# Reshaping a minibinder against a UspA domain protein

The target is a UspA domain-containing protein from unclassified Nitrospirota: MFRTILVPTDFSSCSRKAYDKAAELAVRFDGKIILMTVVDQRILDSAGRLGLGTKRTVEAAALKETKRLFTRFVKALRDRGRIREEAIVFGAPDAEIAKKAREIRADLIVMGSHGKTGPIDYVLFGSTAEKIVRMTPCPVLTVPL

The starting design is an 84-residue minibinder: DKVGLMIRAIRFYFKIKDYVEYQVRKYGVKENKDILKQYIKELNAEKEYVAKQEPNNEEEKKYLQNFMDILKKEVEKTEKVIAQ

The target site spans helices bearing Arg42, Ser46, Leu50, Glu65 and Glu130, a strand bearing Asp40, and loops that include Asp10, Leu52, Lys116 and Ile120. All structures and outcomes here are computed predictions, unverified by experiment. Each variant modifies the best design so far, called the working design.

## F14Y and Q23H

How does the F14Y/Q23H variant fare against the starting design?

Result: It is predicted to fare far better and becomes the working design.

The starting binder has no reliable placement. Now, on its first helix, Tyr14 rests against target Arg42 and hydrogen-bonds to Ser46, using a hydroxyl that phenylalanine lacks. Binder His23 meets target Lys116. Either substitution could drive the gain.

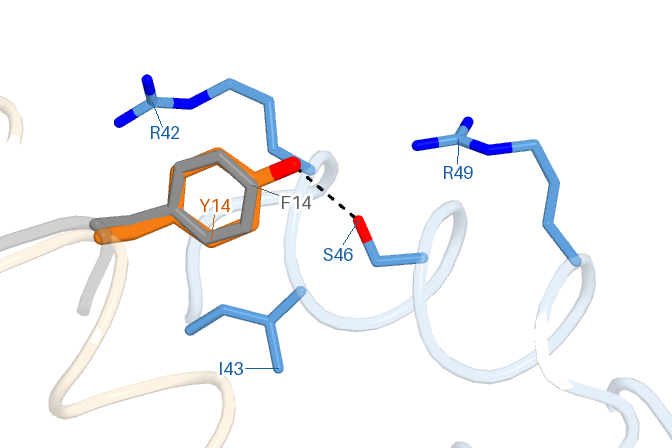
F14Y, with the old side chain gray, the new one orange, and target Arg42, Ile43, Ser46 and Arg49 blue. These views use one predicted model apiece and draw its polar contacts as dashes; the text follows the consensus of the predictions, so the two can differ.

## R8Y and I16L

Would R8Y with I16L hurt the binder's grip?

Result: Yes, predicted binding weakens greatly.

Binder Arg8 lies against target Glu65, though near the like-charged Arg68, while binder Ile16 has no consistent contact. The variant has no dependable pose. Losing a positive charge beside the glutamate may matter, but this pair alone cannot show that.

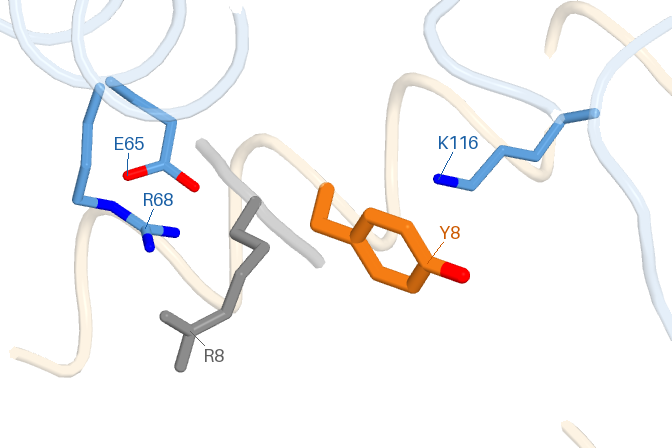
R8Y beside target Glu65, Arg68 and Lys116.

## I16L

If I16L were the only difference, would binding remain the same?

Result: No, it is predicted to increase, and Leu16 is kept.

Neither side chain steadily touches the target here, so contacts do not explain the gain; leucine's greater preference for helices might. This also points to R8Y as the cause of the previous loss.

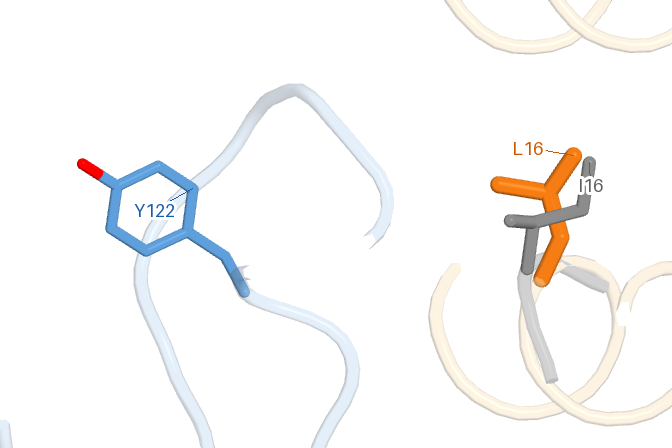
I16L near target Tyr122.

## Y22N

How does Y22N compare with the working design?

Result: It fares far worse in the prediction.

Binder Tyr22 nestles against target His114, Gly126, Ser127 and Glu130, hydrogen-bonding to the last. With asparagine, the binder's placement becomes uncertain. The short polar side chain probably cannot cover the same surface.

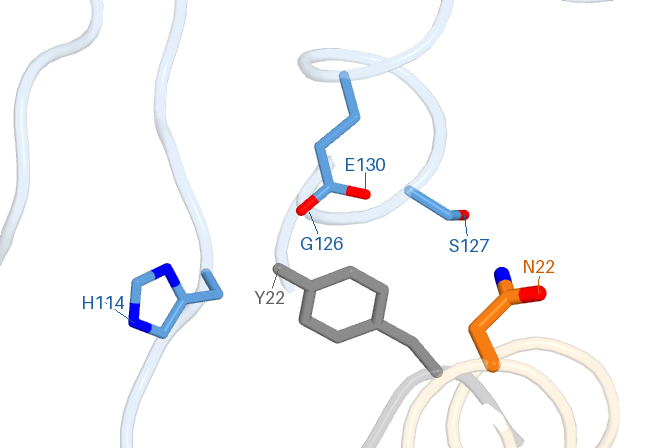
Y22N laid onto the earlier pose, with target His114, Gly126, Ser127 and Glu130.

## F12M, K26E and E42L

Would F12M, K26E and E42L together loosen the binder's hold?

Result: Yes, modelled binding is much weaker.

Binder Lys26 forms a salt bridge with target Glu130, and glutamate replaces that attraction with likely repulsion. Binder position 12 still lacks a steady partner. New contacts, from binder Leu42 to target Ile120 and binder Tyr63 to target Gly51, apparently cannot compensate. The charge reversal is a plausible cause, though untested alone.

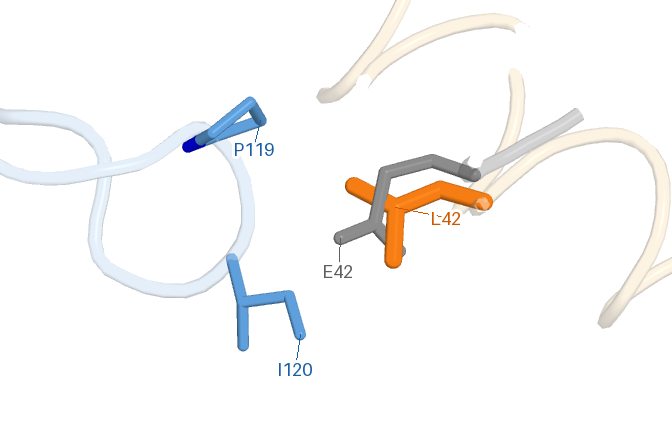
E42L beside target Pro119 and Ile120.

## Y22F and F67T

With only Y22F and F67T changed, would binding stay the same?

Result: No, it is expected to fall sharply.

Phenylalanine removes the hydroxyl linking binder Tyr22 to target Glu130. On the binder's third helix, threonine replaces the ring that covers target Leu50. No convincing pose remains, and either loss could be responsible.

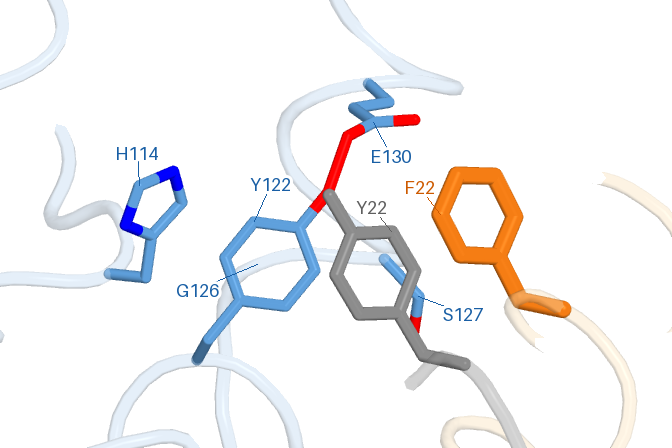
Y22F among target His114, Tyr122, Gly126, Ser127 and Glu130.

## E59D and F67L

How does the E59D/F67L variant fare?

Result: Its predicted binding is far worse.

In the working design, Glu59 grazes target Gly51 and Phe67 contacts target Leu50. With both shortened, the binder cannot be placed reliably. Both variants replacing Phe67 suggest that its ring matters, although neither isolates it.

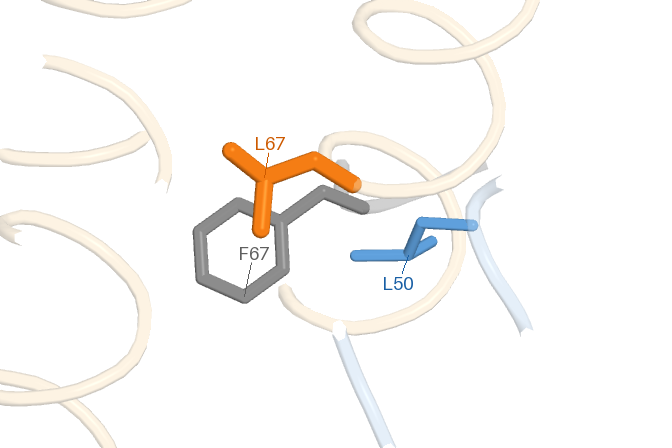
F67L beside target Leu50.

## E59Q and N66R

Would E59Q with N66R weaken the grip?

Result: No, the predicted grip improves, and both carry forward.

Binder Glu59 and Asn66, on the third helix, only brush target Gly51 and Leu50, respectively. Their replacements hydrogen-bond to those residues' backbones, and Arg66 also leans on the leucine. A new donor at 59 and longer reach at 66 may suit this exposed backbone, even as binder Tyr22 loses contact with target His114.

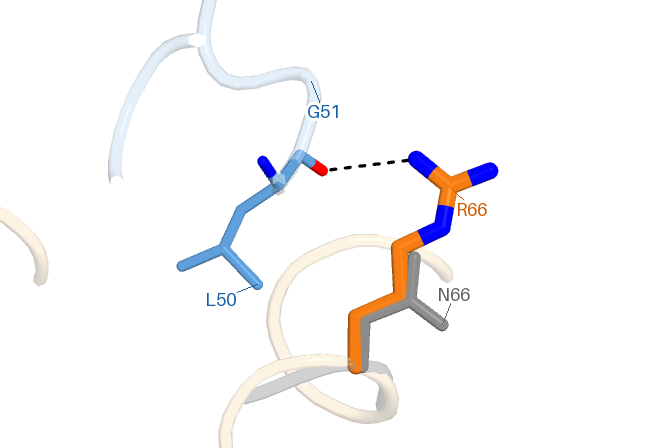
N66R with target Leu50 and Gly51.

## D18E, Y27W and E42A

Would binding be unchanged by D18E, Y27W and E42A?

Result: No, computed binding drops steeply.

Binder Asp18 forms a salt bridge with target Arg42 close to the acidic Asp40, a balance that a longer side chain might upset. Binder Tyr27 has no steady contact, and binder Glu42 only skims target Ile120. The variant's pose is too uncertain to single out a cause.

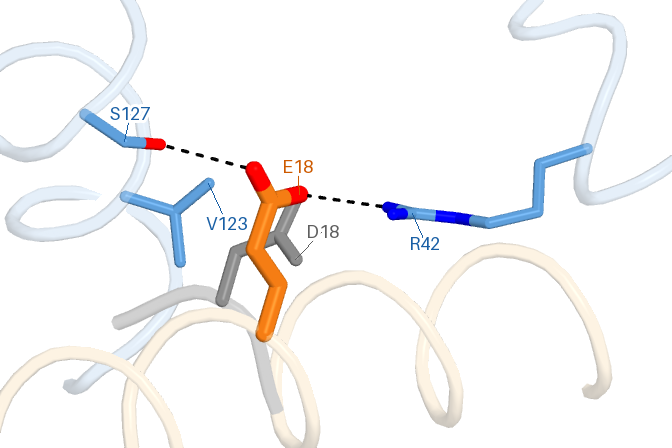
D18E near target Arg42, Val123 and Ser127.

## V3T and Y22V

How does V3T with Y22V measure up?

Result: It is predicted to fare worse.

Binder Thr3 settles against target Ala61, which valine only grazes. Binder Val22 still touches target Ser127 but loses tyrosine's packing and hydrogen bond with Glu130. That loss may outweigh the closer fit at position 3.

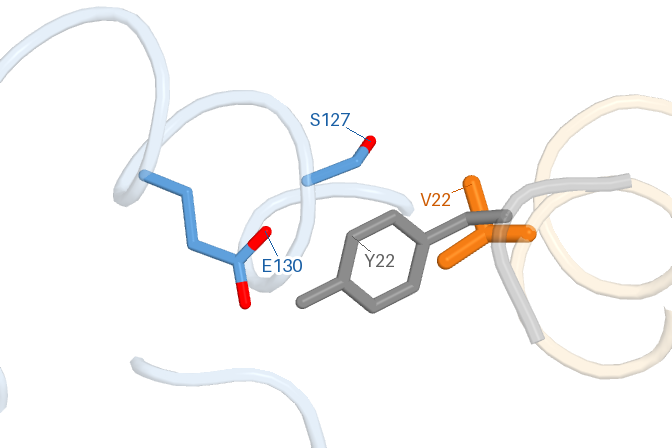
Y22V beside target Ser127 and Glu130.

## Y14E, K15I and Y39M

Would Y14E, K15I and Y39M hurt binding?

Result: Yes, severely, according to the prediction.

The variant has no trustworthy pose. It gives up binder Tyr14, the partner of target Arg42 and Ser46, and binder Lys15, which forms a salt bridge with target Asp10 and touches Val123. Binder Tyr39 has no regular partner, making the first two substitutions likelier causes.

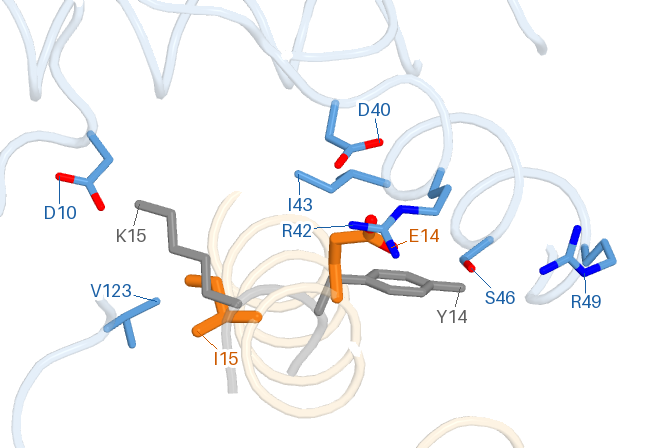
Y14E and K15I laid onto the earlier pose, with target residues including Asp10, Arg42, Ser46 and Val123.

## M6V, F12R and N32S

If M6V, F12R and N32S were the only differences, would binding hold steady?

Result: No, it is predicted to increase, and all three join the working design.

Binder Val6 keeps methionine's contact with target Leu52, while positions 12 and 32 have no stable contacts before or after. Elsewhere, binder Ile7 trades target Ile43 for Ala61, binder Ile10 reaches target Ser46, and binder Tyr19 hydrogen-bonds to target His114. The first helix may sit better, but no single substitution can take credit.

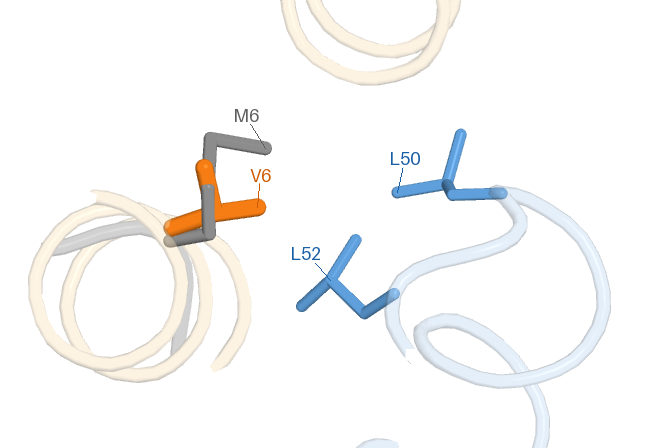
M6V beside target Leu50 and Leu52.

## I7M and Y22E

How does I7M with Y22E fare against the working design?

Result: Modelled binding is worse.

Binder Met7 keeps isoleucine's contacts with target Leu52 and Ala62, exchanging Ala61 for Ala47 and Val58. Binder Glu22 retains target Ser127, loses Gly126 and brings negative charge near Glu130. That repulsion may contribute, as may the lost hydrogen bond between binder Tyr19 and target His114.

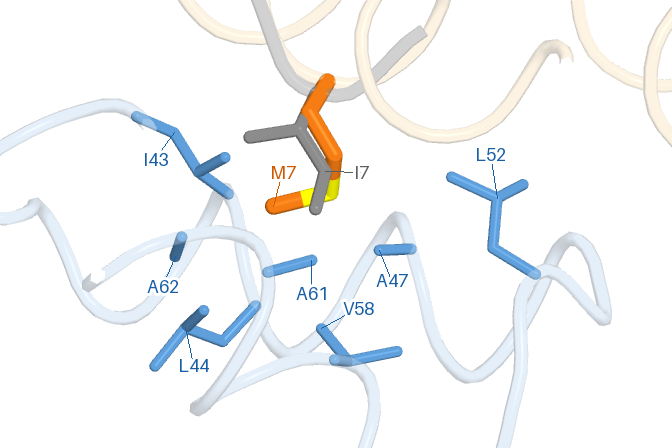
I7M among target residues including Ala47, Leu52, Val58, Ala61 and Ala62.

## G4W and R11E

Would G4W with R11E loosen the grip?

Result: Yes, the predicted grip is far weaker.

Binder Arg11 hydrogen-bonds to the backbone of target Asp10 and lies along Phe11, Ile43 and Leu69; glutamate retains only Ile43. Binder Trp4 presses on target Glu65, which glycine hardly reaches. The pose shifts, separating binder Ile7 from target Ala61 and breaking binder Arg8's packing and salt bridge with Glu65. Added bulk and lost reach could both contribute.

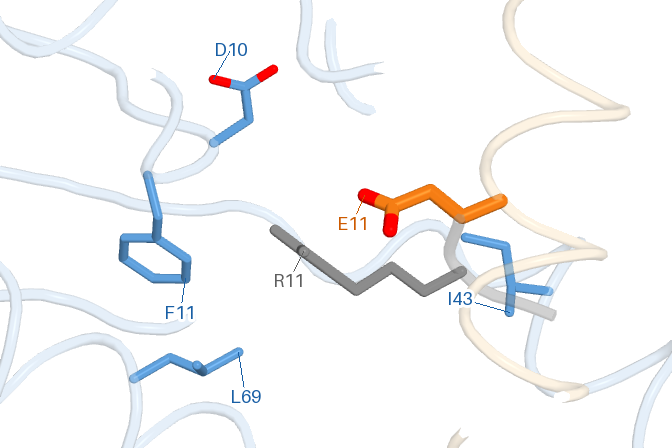
R11E with target Asp10, Phe11, Ile43 and Leu69.

## I7D and E42V

Would I7D with E42V leave binding as it is?

Result: No, a large decrease is predicted.

Binder Ile7 occupies a nonpolar patch formed by target Leu52, Ala61 and Ala62, whereas binder Glu42 merely brushes target Ile120. The variant finds no reliable placement. Burying aspartate's charge is the likelier problem, though it is not tested separately.

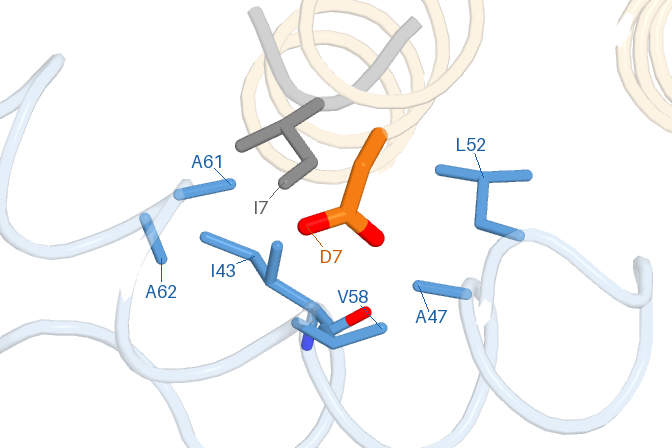
I7D laid onto the earlier pose, with target residues including Leu52, Ala61 and Ala62.

## I35F and E42Q

How does the I35F/E42Q variant compare?

Result: It is predicted to fare about equally, so the working design stays.

Both original residues, on the binder's second helix, make only glancing contact. Phe35 spreads over target Lys116, Thr117, Gly118 and Ile120, and Gln42 hydrogen-bonds to target Asp121. The contacts do not explain why no benefit follows.

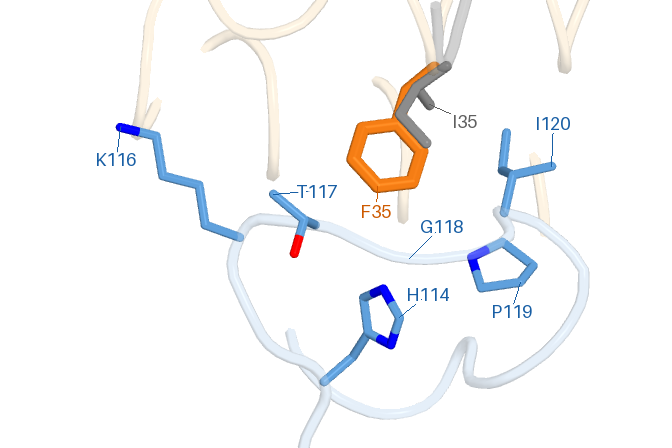
I35F beside target residues including Lys116, Thr117, Gly118 and Ile120.

## What this target wants

The best design carries M6V, F12R, F14Y, I16L, Q23H, N32S, E59Q and N66R. It is predicted to bind far better than the start, with a confidently modelled interface.

Its sequence is: DKVGLVIRAIRRYYKLKDYVEYHVRKYGVKESKDILKQYIKELNAEKEYVAKQEPNNEQEKKYLQRFMDILKKEVEKTEKVIAQ

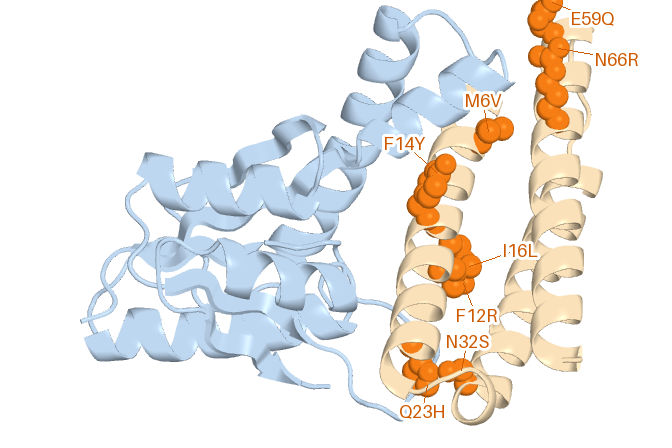
The final complex, with the target pale blue, the binder pale orange and substituted side chains as orange spheres.

The predictions favor an interface carried mainly by the binder's first helix. Nonpolar Val3, Val6, Ile7 and Ile10 cover the patch around target Leu50, Leu52 and Ala61. Binder Arg8, Asp18 and Arg25 pair with the opposite charges of target Glu65, Arg42 and Glu130, while the long Arg11 reaches target Asp10's backbone.

Tyrosines suit binder positions 14 and 19, combining packing with hydrogen bonds to target Ser46 and His114, and position 22, over target Gly126 and Ser127. In this final model, binder Leu16 also meets target Ile120 and Tyr122, and binder His23, Tyr27 and Glu31 engage target Lys116. From the third helix, the large side chains of Tyr63, Arg66, Phe67 and Ile70 surround target Leu50.

The clearest substitutions to avoid are Y22N and R8Y. More tentatively, the combined variants argue against acidic residues at binder positions 7, 11, 14, 22 and 26, and against shrinking Phe67. Extra contacts alone do not ensure better predicted binding.